# Antibody Fv mutations at the RsfS interface

The target is ribosomal silencing factor RsfS from Planctomycetota.

Target sequence: MAERQQASRELACLAAQSCADLKGKDTLVLDMTPVTPIVDFFVITTATSGRQMRAIAEEVEQLMKKRGSRPRVGVEGRQSETWILQDYGDIVLHVFSREGRELYDLEHLWGDATVTDWQPIAKKLAETAQ

Starting Fv, with each chain numbered sequentially: VH: QVQLQQSGAELVKPGASVKISCKASGYGNDYPFRNWVKQRPGKGLEWIGQIIPALNIINYNGKFKGKATLTADKSSSTAYMQFSSLTSEDSAVYFCARDEEDPFRGMAYWGQGTTLTVSS VL: DIQMTQTTSSLSASLGDRVSISCRASQDIRNYLNWYQQKPDGTVKLLIHYASKLQSGVPSRFSGSGFGTDYSLTITNLEQEDIATYFCQQGRRLPLTFGAGTKLEIK

All structures and binding outcomes here are computed predictions, not measurements.

## Contacts with the target's helices and strands

In a word, the prediction for heavy F104I + light R92N is worse. In the parent sequence (the best design so far), heavy F104 rests against target T82, G100 and L103, and light R92 forms a salt bridge with target E102. The mutant removes both the ring and the charge and has no reliable modelled pose, so neither mutation can be blamed individually. The parent is retained.

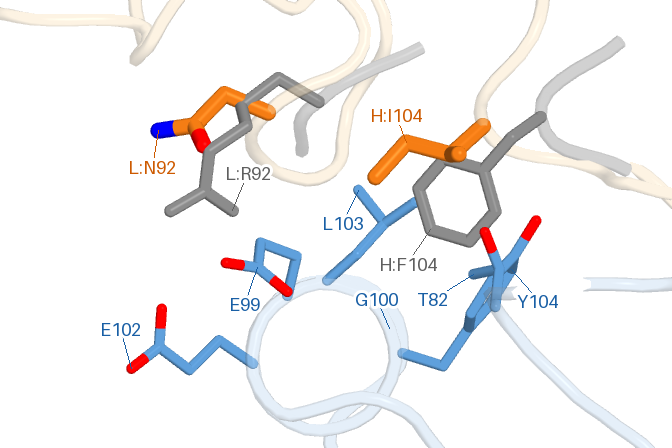
Heavy F104I + light R92N near target T82, G100, E102 and L103, with old side chains in gray, new ones in orange and target residues in blue. Each close-up shows one of several predicted models, with close polar atoms joined by dashes; the description keeps to bonds found in a majority of the models.

Heavy Y31E appears to leave predicted affinity far lower. The tyrosine lies against target G74, E76, L85 and D87 and hydrogen-bonds to D87. Glutamate gives up the ring and would bring negative charge close to acidic residues, which may explain why no dependable pose emerges. Y31 stays.

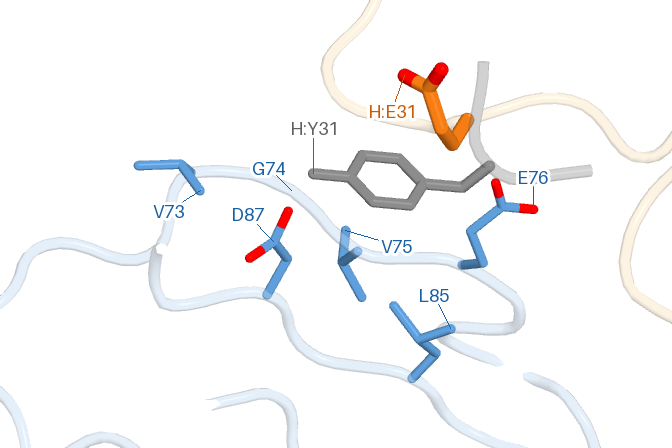
Heavy Y31E with target G74, E76, L85 and D87.

The mutant heavy P32V + F33W is predicted to stabilize binding. Valine keeps proline's contact with target E76. Tryptophan, like phenylalanine, packs against target W83 and Y104, but adds a hydrogen bond to Y104, as its indole NH allows. Nearby, heavy E101 replaces heavy D99 as the like charge close to target E76. The new bond is a plausible source of the gain, although the mutations are not tested separately. Both enter the parent sequence.

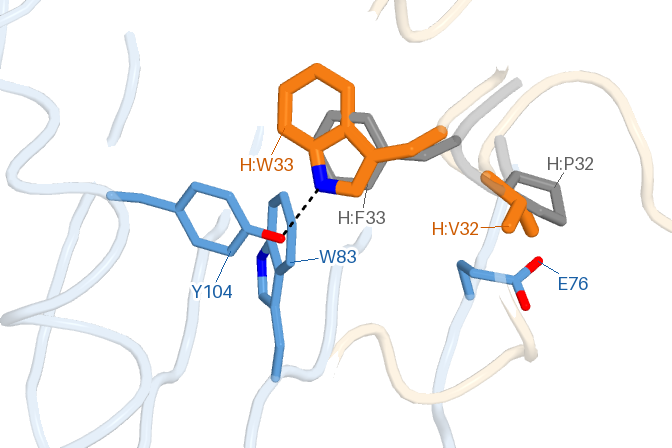
Heavy P32V + F33W with target E76, W83 and Y104.

Applied to the new parent, heavy Y31F strongly disfavors predicted binding. Phenylalanine keeps the ring and lacks only the hydroxyl, yet the complex can no longer be modelled with confidence. This suggests that the hydrogen bond to target D87 is central and that aromatic packing alone is insufficient. The mutation is dropped.

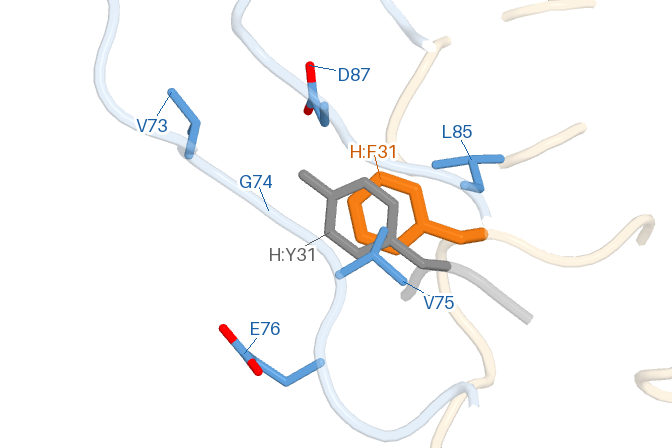
Heavy Y31F with target G74, E76, L85 and D87.

## Around target E99, D87 and W110

Predicted binding improves with light Y32K. The tyrosine only packs against target E99, whereas lysine forms a salt bridge with it, a pairing that probably suits this acidic helix residue better. Packing against target T82 also passes from heavy D102 to heavy P103. K32 is carried forward.

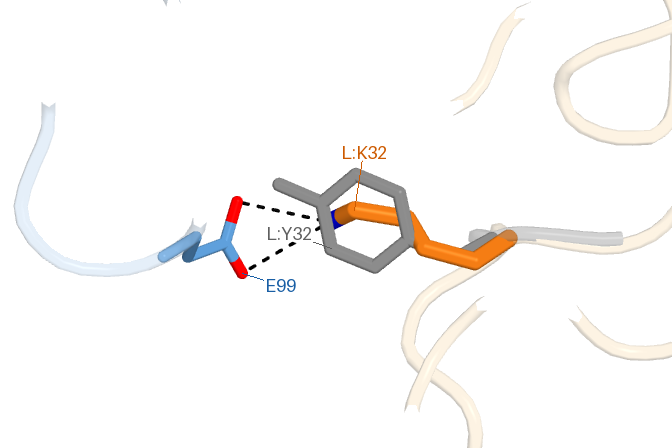
Light Y32K with target E99.

In the heavy Y31T + D102V mutant, the modelled hold on the target is far weaker. No trustworthy pose is obtained. Threonine is probably too short to reproduce tyrosine's packing and its bond to target D87, and valine cannot make aspartate's side-chain hydrogen bond to target T82. The earlier Y31 mutants suggest that losing the tyrosine could suffice, leaving the effect of D102V unknown. Neither is kept.

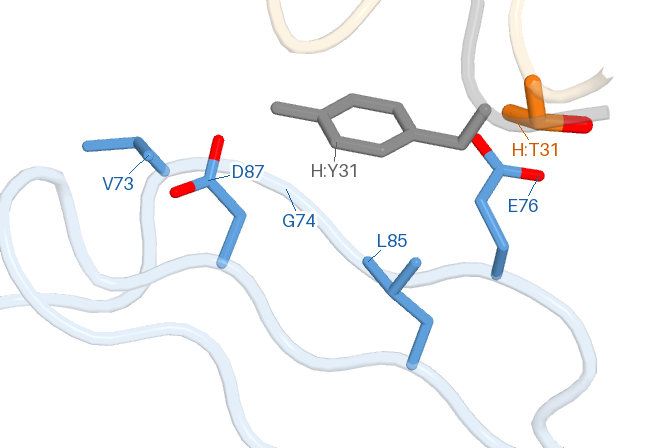
Heavy Y31T with target G74, E76, L85 and D87.

The computed result for heavy I57M is, in short, better. Isoleucine touches target F42 and W110, and methionine keeps these contacts while also reaching target W83 and H94. Its longer, flexible, nonpolar side chain likely fits this aromatic cluster more fully. M57 joins the parent sequence.

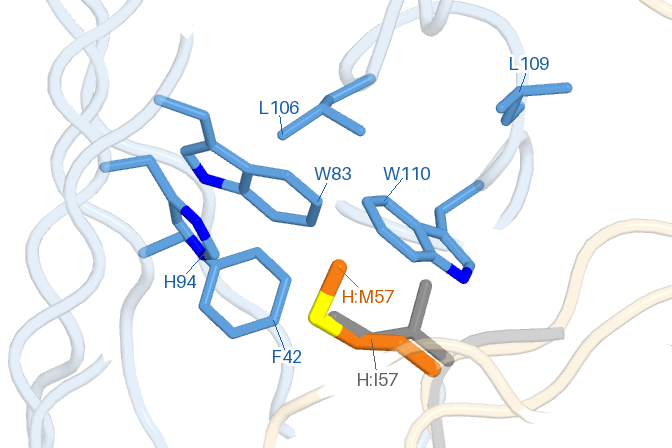
Heavy I57M with target F42, W83, H94 and W110.

## The CDR-H3 loop

Heavy E101N seems to leave predicted affinity about where it was. Glutamate packs against target E76 and G77 despite sharing the charge of E76. Asparagine replaces that like-charge pairing with a hydrogen bond to E76 but loses the G77 contact. The effects may cancel, or the repulsion may cost little. The parent keeps E101.

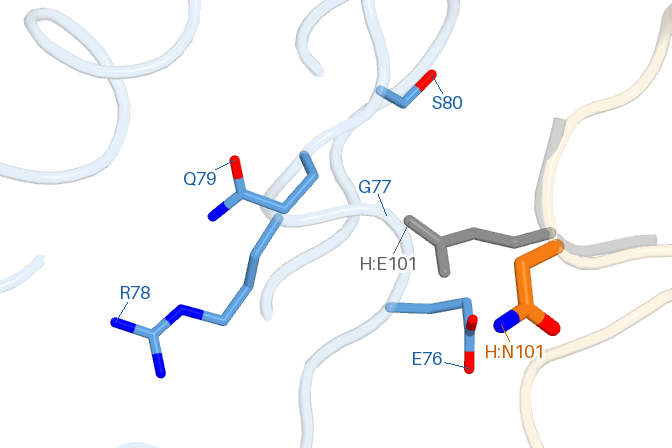
Heavy E101N with target E76 and G77.

Heavy D102P is predicted to be strongly destabilizing for binding. The hydrogen bond to target T82 disappears, proline lies against target W83, and the pose shifts. Heavy W33 loses its packing on target W83 and its bond to Y104, meeting W110 instead, while heavy N29 takes over from V32 at target E76 and hydrogen-bonds to it. Both the lost T82 bond and proline's backbone constraint could drive this rearrangement. D102 is retained.

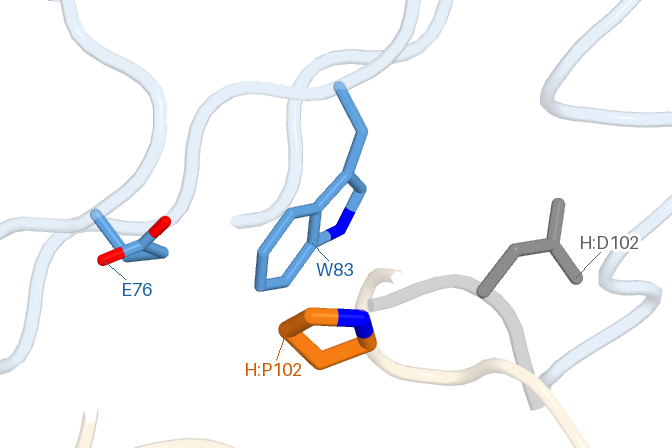
Heavy D102P with target E76 and W83, the old binder superimposed on the new pose.

Introduced into the parent, heavy F104L is computed to disfavor binding sharply. Phenylalanine covers target T82, E99, G100 and L103, while leucine reaches only T82 and L103. Light R30 also loses its salt bridge to target E99, although light K32 gains packing there. A broad, flat ring probably covers the helix at G100 in a way that branched aliphatic groups cannot, consistent with the earlier mutant containing F104I. The phenylalanine stays.

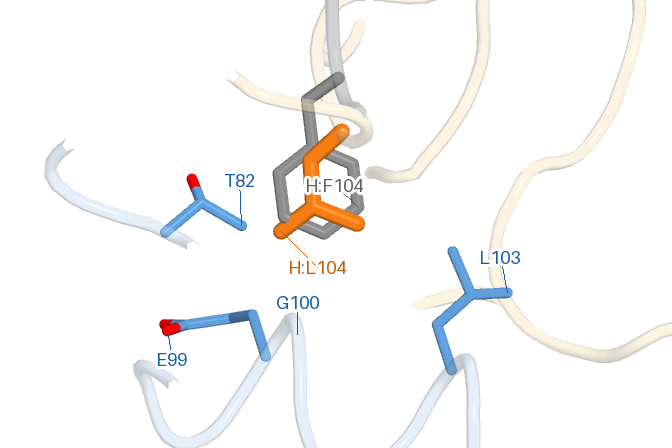
Heavy F104L with target T82, E99, G100 and L103.

Predicted binding holds roughly steady with heavy E100D. Neither side chain makes a persistent contact with the target, so shortening it while preserving the charge presumably changes little. The parent is unchanged.

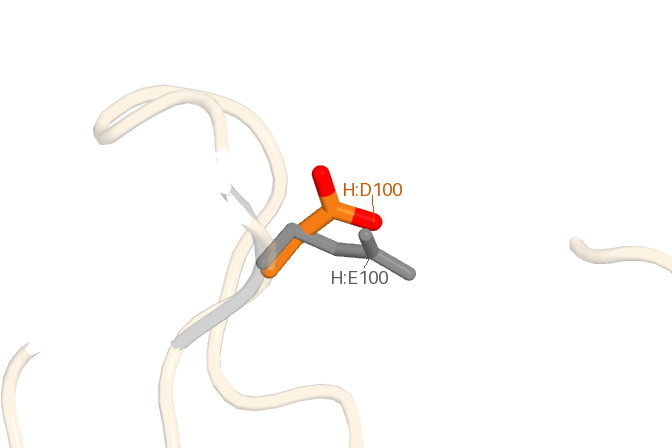
Heavy E100D, with no target residue close enough to be drawn.

## The CDR-H2 and CDR-L1 loops

In the heavy M57R mutant, the expected grip on the target is much weaker. Arginine still touches target F42 and gains a hydrogen bond to the backbone of target Y104, but loses methionine's contacts with W83, H94 and W110. Since nonpolar isoleucine and methionine are both accommodated, the charged end of arginine is the likely mismatch. M57 is kept.

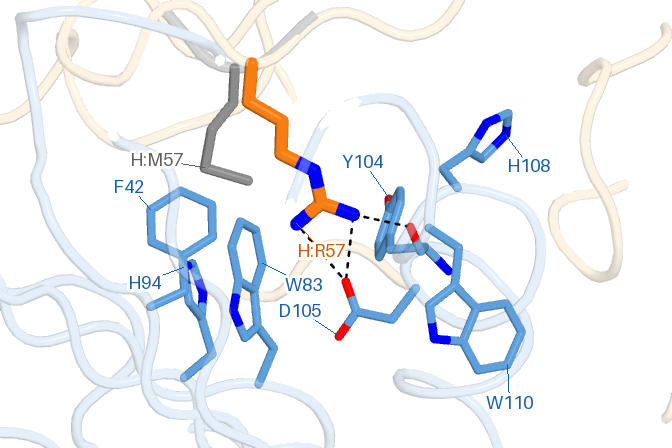
Heavy M57R with target F42, W83, H94, Y104 and W110.

Light R30K is best summed up as neutral in the predictions. Arginine forms a salt bridge with target E99, which lysine hardly reaches. That bridge may be dispensable because light K32 also pairs with E99. The parent retains R30.

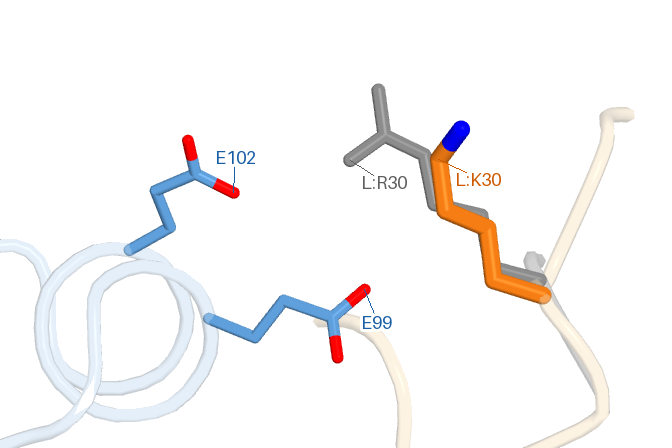
Light R30K with target E99 and E102.

Heavy N56E appears to leave computed affinity essentially unchanged. Asparagine and glutamate both rest against target I38, and the added charge finds no partner, so the contact seems indifferent to this exchange. The mutation is not adopted.

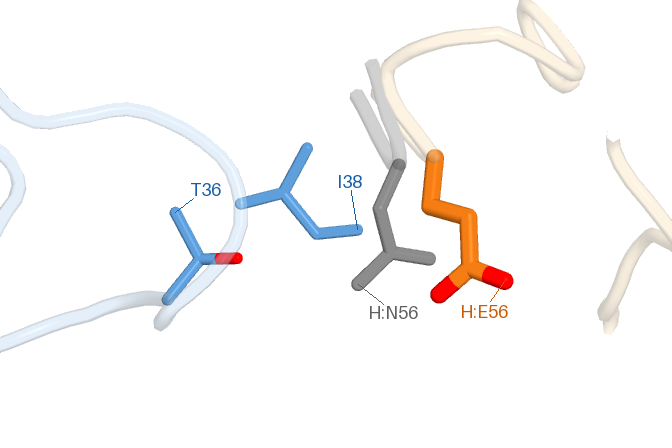
Heavy N56E with target T36 and I38.

## The resulting interface

The best design carries heavy P32V + F33W + I57M and light Y32K. It is predicted to bind far better than the starting Fv, and its interface is modelled with confidence.

Final sequence: VH: QVQLQQSGAELVKPGASVKISCKASGYGNDYVWRNWVKQRPGKGLEWIGQIIPALNMINYNGKFKGKATLTADKSSSTAYMQFSSLTSEDSAVYFCARDEEDPFRGMAYWGQGTTLTVSS VL: DIQMTQTTSSLSASLGDRVSISCRASQDIRNKLNWYQQKPDGTVKLLIHYASKLQSGVPSRFSGSGFGTDYSLTITNLEQEDIATYFCQQGRRLPLTFGAGTKLEIK

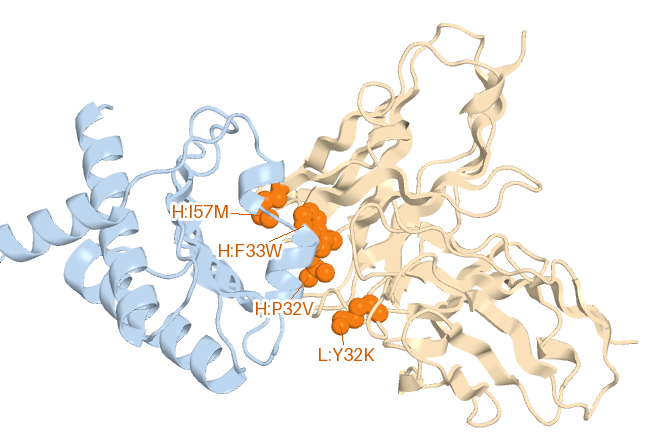
The whole final complex, with the target in pale blue, the binder in pale orange and side chains that differ from the start as orange spheres.

The predictions favor tyrosine at heavy 31, offering a ring and a hydroxyl to the strands around target D87, and phenylalanine at heavy 104 against the helix at target G100 and L103. They favor flexible, nonpolar methionine at heavy 57 among target F42, W83, H94 and W110. Heavy V32 and W33 are favored as a pair, with the tryptophan bonding to target Y104, and aspartate at heavy 102 supplies the bond to target T82.

On the light chain, lysine at 32 is favored opposite target E99. Light R92 pairs with target E102, though its contribution is not isolated. The exchanges tried at heavy 56, 100 and 101 and light 30 make little predicted difference. The models argue against replacing heavy Y31, even with phenylalanine, and against an aliphatic residue at heavy 104, proline at heavy 102 or arginine at heavy 57.